The target is FAD assembly factor SdhE from Gammaproteobacteria.

Target sequence: MNSNCEELGEGYFRWRCRRGMKELDFILNRYLDARFGTMSTTTQTLFNQLLEEQDMLLWYWLSGKQQPEGEYQQFASLVKEICAAGYHQK

Starting minibinder sequence: QSARDFMNELYAIGRRFMAARRRGTRGGVRAMERLTRELERLQRRFLRAKRNARPKSEDEREYLESYAEAFADAREYFRNALRKAKRRLA

Predicted complex (target, then binder):
Amino acid sequence: MNSNCEELGEGYFRWRCRRGMKELDFILNRYLDARFGTMSTTTQTLFNQLLEEQDMLLWYWLSGKQQPEGEYQQFASLVKEICAAGYHQK
Amino acid sequence: QSARDFMNELYAIGRRFMAARRRGTRGGVRAMERLTRELERLQRRFLRAKRNARPKSEDEREYLESYAEAFADAREYFRNALRKAKRRLA
């Protein structure tokens, strides 16, 4: 689908990132806090597509258990960016 | 029905709302109005189900509250987006 390049808005992403899972909600919300203000429309489109995936798959990627591969390769860089912005280094 | 089913319905209404918004027409605005009413009905159904739920743990209670917050956030987003769309066509 050719998403238009018009704004989806921070409010849209705030409710799309509420998945009902503490760890997932935490990292997605921190990513928005850190990066939404400078997020390109291309990245917003890709993030919107990522958020259509099931919560278990998102968790595997964002927890570092698995990397997006194959048909999901388009998300690989974004997942790395979310992890970098969303986790404190321990 | 489960809380996850309510969230899936919310996301589906959201996808249709965004598609209606992207049309940029008076017909799109009318669809956004209908979808906002659908969201509000779904929210009321969820809140009734939540009130009748008997969560067995604090984690279950927190998930239900997080979903209630997701509905509130989505409703505010829909109302704001609808107002903006009406202004663009005025």

All structures and binding effects here are computed rather than measured, and would need confirming at the bench.

## Variant 1: Y63L

The Y63L variant's predicted grip on the target is about as tight as before. This mutation trades an aromatic ring and its hydroxyl for a smaller aliphatic side chain on binder helix 3. Neither version can be placed reliably on SdhE, so there are no trustworthy contacts to compare. The starting sequence remains the working design, meaning the best so far and the base for the next mutation.

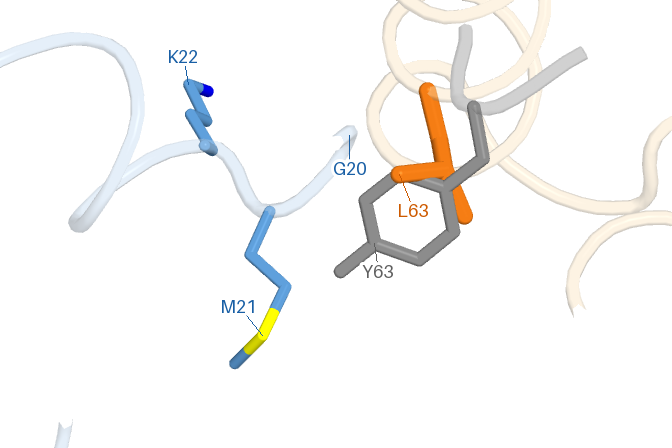
Binder mutation Y63L, with the old side chain in gray, the new one in orange and target residues G20, M21 and K22 in blue. Each close-up shows one of several predicted models, with close polar atoms joined by dashes; only those that persist from model to model count as bonds in the text.

## Variant 2: L10W

Against the target, the L10W variant is predicted to perform worse than the working design. Tryptophan keeps this helix 1 position hydrophobic but needs much more room than leucine. Crowding is one possible cause, though the binding mode is too uncertain to tell. The binder keeps L10.

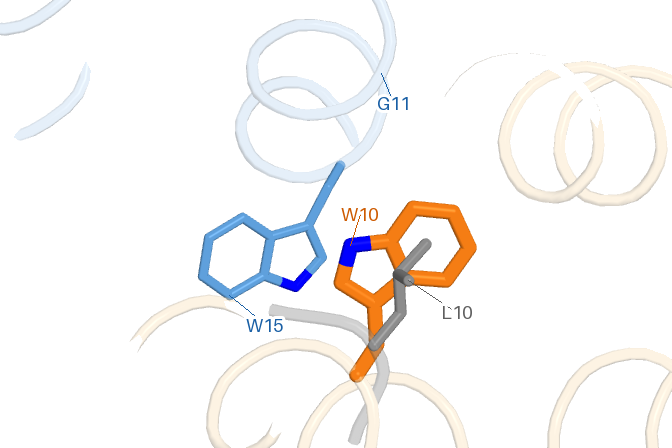
L10W with target G11 and W15, the old binder overlaid on the new pose.

## Variant 3: Y77E

With Y77E on the binder, computed affinity roughly matches that of the working design. Replacing an aromatic ring on helix 3 with a negative charge is a big chemical change. However, a tie between two designs with no settled binding mode says little about what the position prefers, and the mutation is not carried forward.

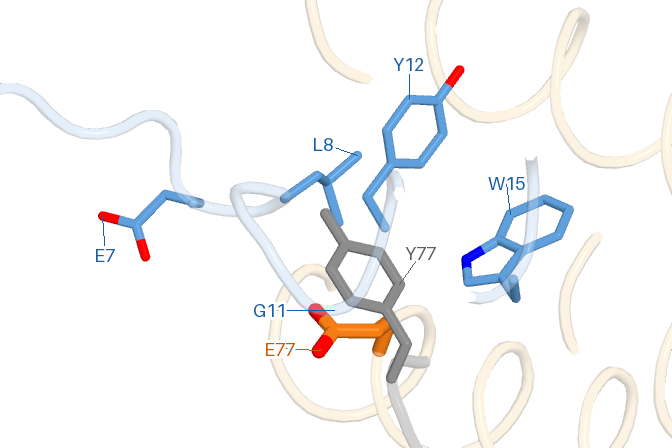
Y77E with target E7, L8, G11, Y12 and W15.

## Variant 4: Y77I

The binder with Y77I is predicted to underperform the working design. Isoleucine is hydrophobic, but it branches close to the backbone and lacks tyrosine's flat face. With no dependable model of either complex, the loss cannot be traced to a contact. Tyrosine stays.

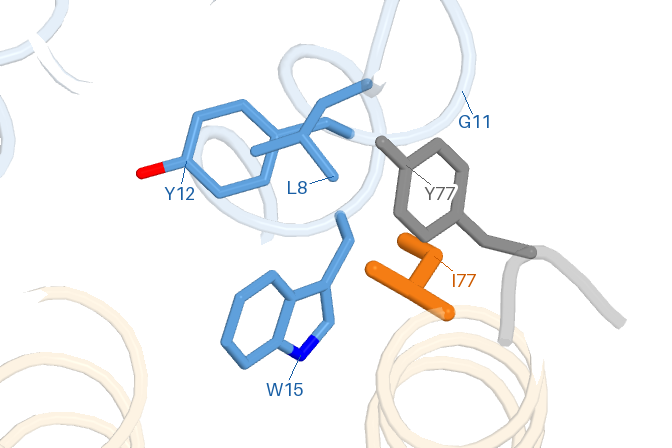
Y77I with target L8, G11, Y12 and W15.

## Variant 5: Y77F

In the Y77F variant, modelled recognition of the target is poorer, so the mutation is dropped. Phenylalanine keeps the ring and removes only the hydroxyl. Since glutamate ties here while isoleucine and phenylalanine lose, a polar group may be useful, but that is a tentative inference while the binder's placement is unresolved.

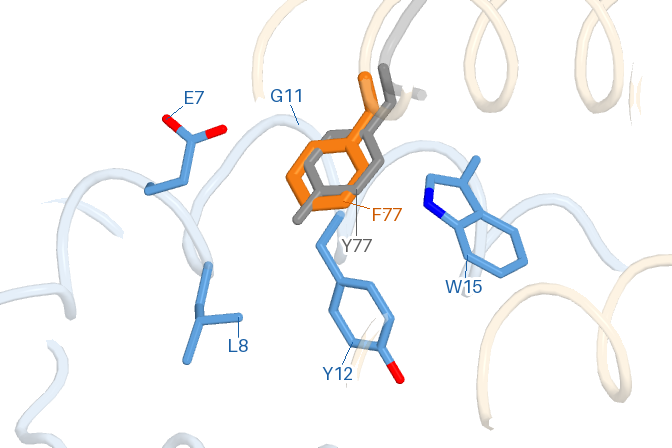
Y77F with target E7, L8, G11, Y12 and W15.

## Variant 6: Y11F

Y11F is expected to render the binder less potent at binding the target. This is the same hydroxyl deletion, now on helix 1, and it takes away the side chain's ability to make a conventional hydrogen bond. Neither model is firm enough to identify a lost partner. The working design keeps Y11.

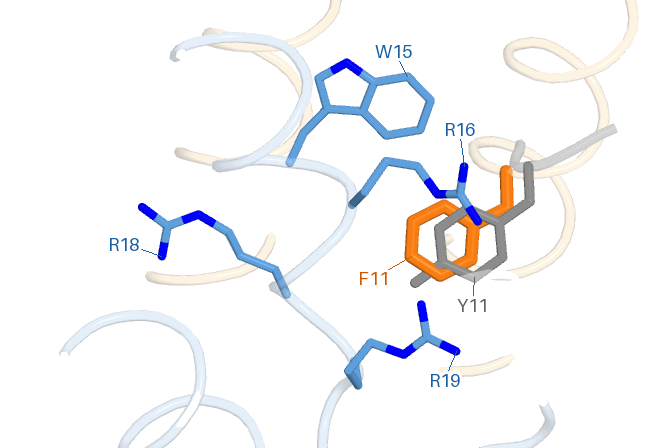
Y11F with target W15, R16, R18 and R19.

## Variant 7: R22F

The R22F variant's computed hold on the target is essentially unchanged. A flexible, positively charged side chain on binder helix 1 becomes a nonpolar ring, and the binder still finds no convincing position on SdhE. The extra hydrophobic surface brings no evident benefit, so arginine stays.

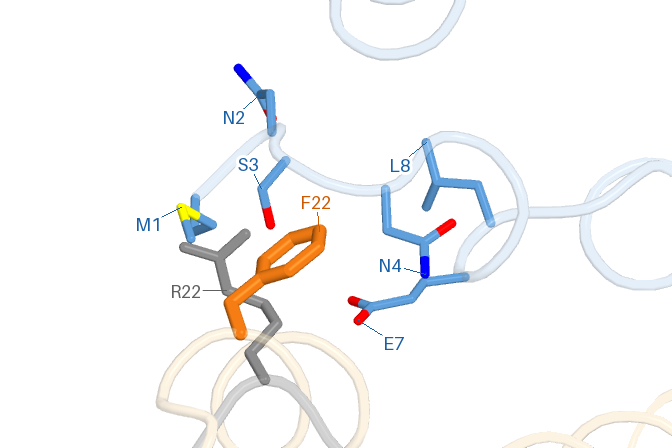
R22F with target M1, N2, S3, N4, E7 and L8.

## Variant 8: A74Q

Against SdhE, the A74Q variant fares worse than the working design in the predictions. On helix 3, alanine's methyl group gives way to a longer side chain that needs both space and hydrogen-bonding partners. Either demand could be costly, but the geometry is unreliable before and after. The binder retains A74.

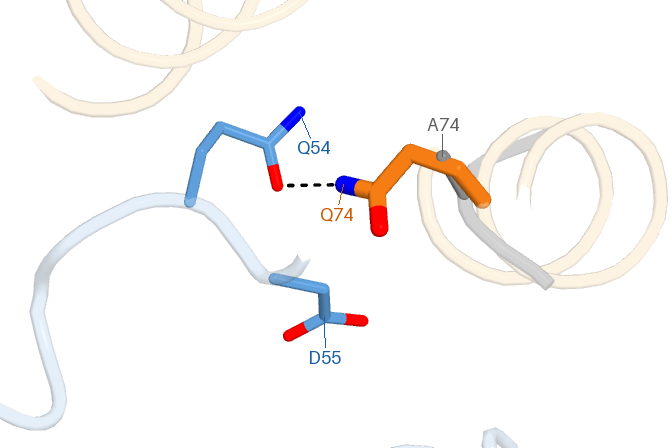
A74Q with target Q54 and D55, the old binder overlaid on the new pose.

## Variant 9: Y67L

Put Y67L on the binder, and predicted affinity falls relative to the working design. Leucine preserves some hydrophobic character at this helix 3 position while giving up the ring and hydroxyl. There are no reliable contacts to explain the drop, and the mutation is set aside.

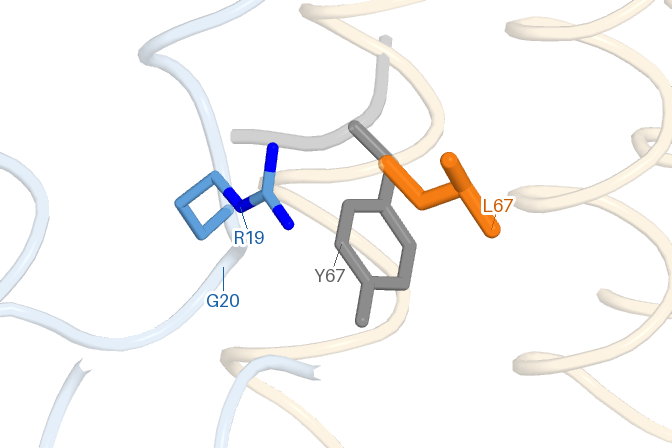
Y67L with target R19 and G20.

## Variant 10: Y67R

The binder with Y67R about matches the working design in computed binding. Arginine, like tyrosine, has a long reach and a flat group able to donate hydrogen bonds, which might be why it is tolerated where leucine is not. The binding mode remains undefined, and the starting sequence is still the working design.

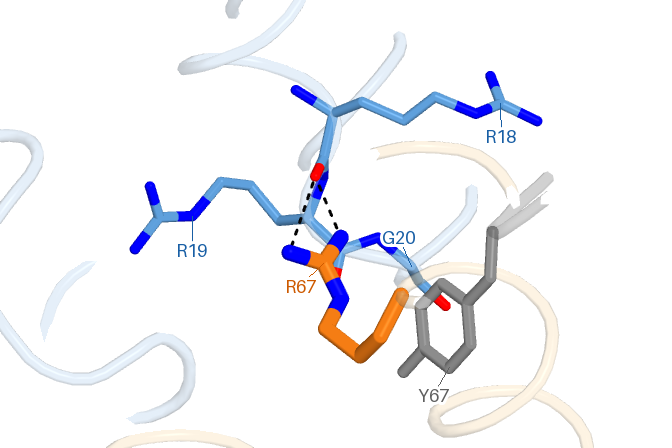
Y67R with target R18, R19 and G20.

## Variant 11: E62F

In the E62F variant, predicted recognition of the target is better. The glutamate version has no reliable placement, whereas the new binder docks with F62, on helix 3, resting against target K22 and D25.

A ring beside charged residues can look odd, but lysine has a long hydrocarbon stem that makes a useful packing surface. Phenylalanine plausibly exploits that, while also removing a negative charge that could be unwelcome near target D25. E62F joins the working design.

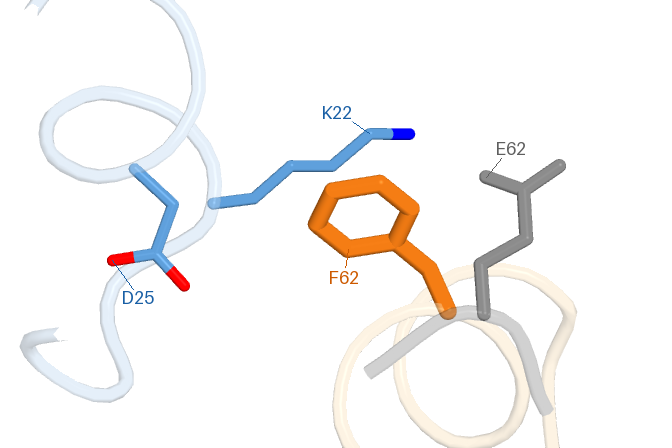
E62F with target K22 and D25, the old binder overlaid on the new pose.

## Variant 12: Y77W

Y77W renders the binder far more potent in predicted binding. In the working design, binder Y77 lies against target Y12. Tryptophan keeps that contact, extends across target G11 and W15, and hydrogen bonds to the backbone of target L8.

The indole offers a broad face together with an NH donor, a combination that glutamate, isoleucine and phenylalanine all lack. That is a likely reason for the gain, although those mutations were made without F62.

Elsewhere, binder R15 gains a salt bridge to target E52, while coming close to the like charge of target R16. Binder Y67 also gains a hydrogen bond to the backbone of target R19. The working design is now E62F/Y77W.

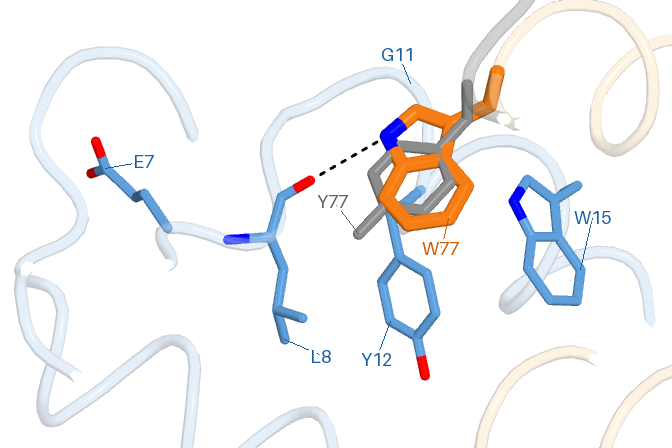
Y77W with target E7, L8, G11, Y12 and W15.

## Variant 13: F62M

The F62M variant's modelled grip on the target is far looser than before. Binder F62 covers target G20, M21, K22 and D25, while methionine makes no lasting contact. The hydrogen bonds from binder S66 to target D25 and from binder Y67 to the target R19 backbone disappear too.

New packing of binder R15, Y63 and F78 against target E52, K22 and W15, respectively, does not compensate. Hydrophobicity alone seems insufficient here, and a rigid ring probably seats this end of the helix better than a flexible chain. F62 stays.

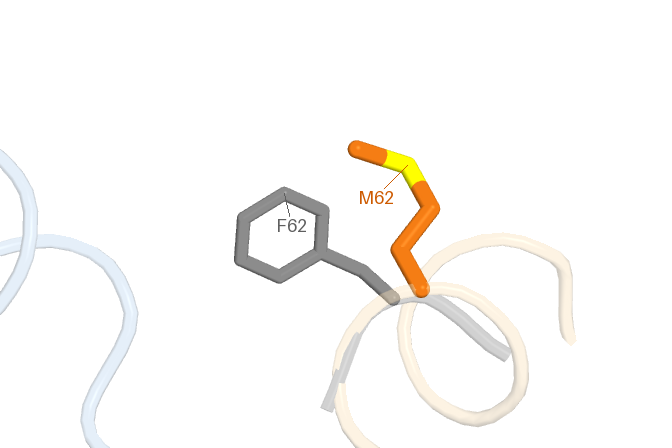
F62M, the old binder overlaid on the new pose, with no target residue close enough to draw.

## Variant 14: M18V

Against the target, the M18V variant is predicted to perform better than the working design. On binder helix 1, methionine leans on target Y12, whereas valine meets target L8.

A compact aliphatic side chain suits a leucine partner and has less flexibility to lose on binding, which may account for the gain. The hydrogen bond from binder Y67 to the target R19 backbone is lost, so it appears dispensable. The working design becomes M18V/E62F/Y77W.

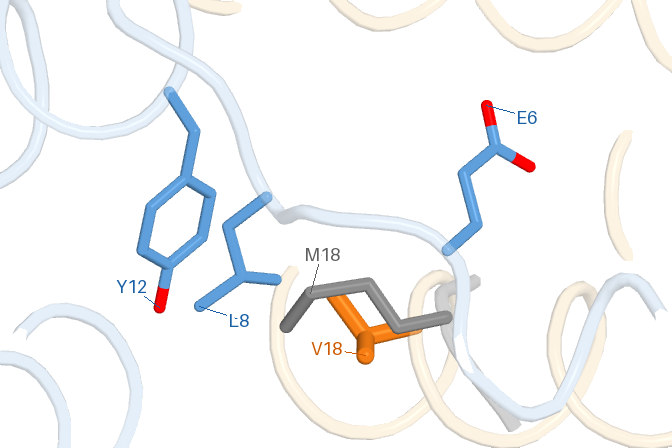
M18V with target E6, L8 and Y12.

## Variant 15: R15L

With R15L on the binder, expected affinity drops sharply relative to the working design. Binder R15, on helix 1, forms a salt bridge with target E52. Leucine is shorter and uncharged, and only grazes that residue.

Binder R21 and R88 also lose their salt bridges to target E6, and R21 stops packing against it. The size of the penalty may therefore reflect a wider shift in how the binder sits once the E52 pairing is gone. Arginine is retained.

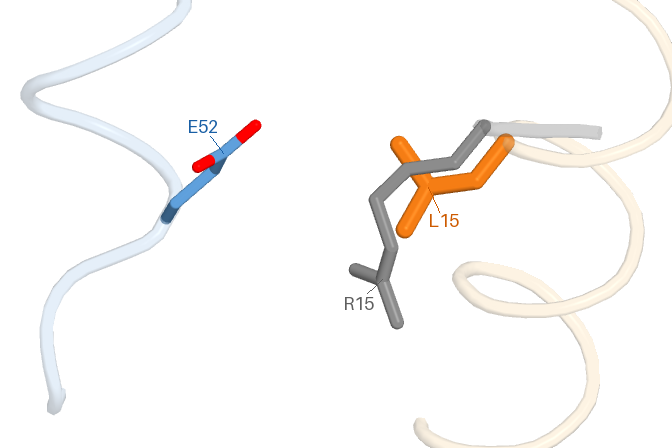
R15L with target E52.

## Variant 16: F62E

The binder with F62E falls short of the working design in predicted binding. Restoring the starting glutamate gives up the packing across target G20, M21, K22 and D25, and the new side chain finds no stable partner. As with methionine, binder S66 loses its hydrogen bond to target D25.

Binder D59 picks up a salt bridge to target K22, and binder F78 meets target W15, but these do not make up the difference. Since a neutral replacement also loses, the missing ring is a better common explanation than charge repulsion. F62 is kept.

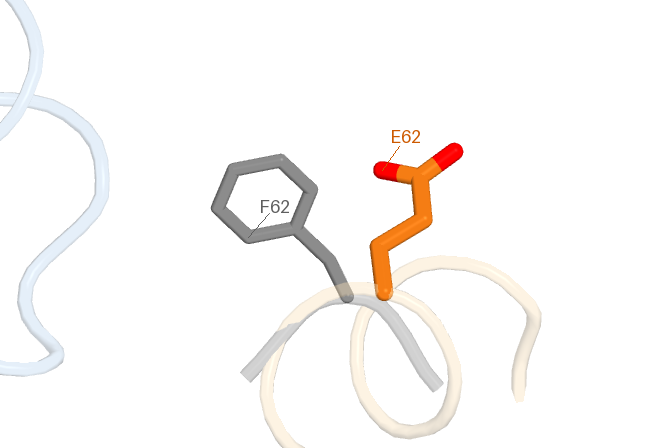
F62E, the old binder overlaid on the new pose, with no target residue near enough to show.

## Variant 17: G14F

In the G14F variant, computed recognition of the target is far poorer. Binder G14, on helix 1, only brushes target W15, and with phenylalanine there the complex can no longer be modelled with confidence.

A lightly touching glycine can look like a cavity waiting to be filled. Here, the absence of a side chain more likely lets the helix approach the target closely, though no specific clash can be established. Glycine stays.

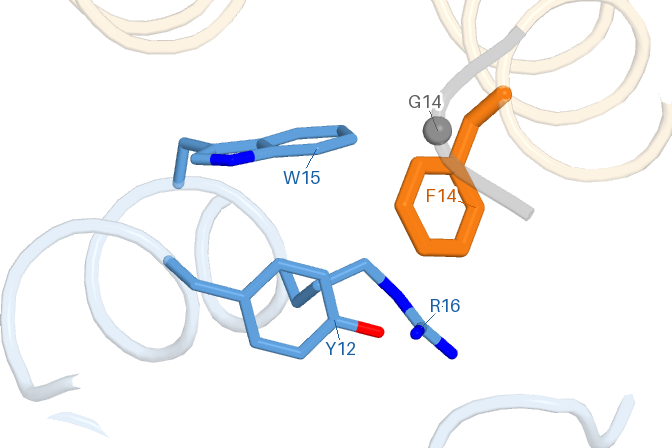
G14F with target Y12, W15 and R16.

## Variant 18: Y67R

Y67R, now made on M18V/E62F/Y77W, is predicted to leave the binder less potent at binding the target. Binder Y67 sits against target G20, while arginine makes only glancing contact with target R19. Binder R4 and R21 lose their salt bridges to target D55 and E6, respectively, and binder Y11 loses its hydrogen bond to the target R18 backbone. Added packing between binder W77 and target L8 does not offset this.

A ring probably suits the exposed backbone at glycine better than a positive charge suits this arginine-bearing loop. The same mutation is neutral in the starting sequence, perhaps because there is no settled interface to disturb. Y67 stays.

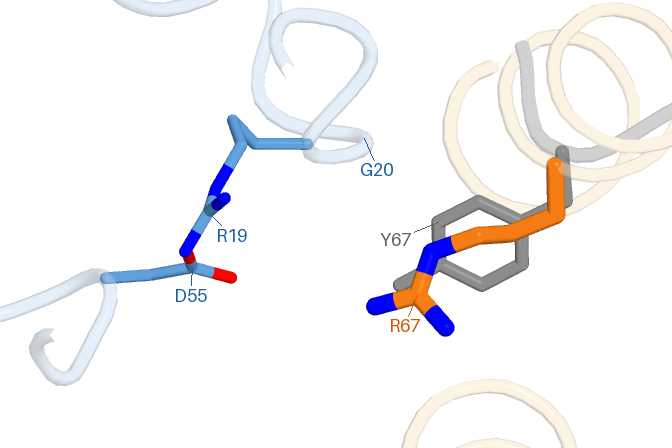
Y67R with target R19, G20 and D55.

## The final design

The best design overall is M18V/E62F/Y77W. It is predicted to bind far better than the start, and its interface is modelled with confidence.

Final sequence: QSARDFMNELYAIGRRFVAARRRGTRGGVRAMERLTRELERLQRRFLRAKRNARPKSEDERFYLESYAEAFADAREWFRNALRKAKRRLA

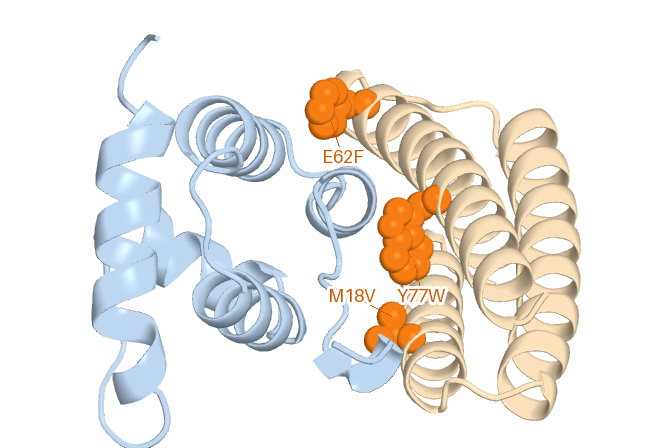
The whole final complex, with the target in pale blue, the binder in pale orange and side chains that differ from the start as orange spheres.

## What SdhE wants from a binder

The predictions favor aromatic anchors at binder positions 62 and 77 on helix 3. Phenylalanine at 62 covers target G20, M21, K22 and D25. Tryptophan at 77 spans target G11, Y12 and W15 and hydrogen bonds to the target L8 backbone. Between them, binder Y63 and Y67 rest against target G20, and binder S66 hydrogen bonds to that glycine's backbone and to target D25.

Around target W15, the models prefer modest side chains: leucine over tryptophan at binder position 10, glycine over phenylalanine at 14, and alanine over glutamine at 74. Binder Y11 packs against target W15 and R16 and hydrogen bonds to the target R18 backbone, which may be why its hydroxyl is worth keeping. A compact valine at binder position 18 suits target L8.

The favored design also complements the target's charges. Binder R15 pairs with target E52, binder R4 with target D55, binder R21 and R88 with target E6, and binder E69 and D73 with target R18. Of these binder residues, only R15 is tested directly, and the predictions strongly favor keeping it.

For predicted affinity, avoid removing the rings at binder positions 62 and 67, adding bulk at 10, 14 or 74, and giving up the positive charge at 15.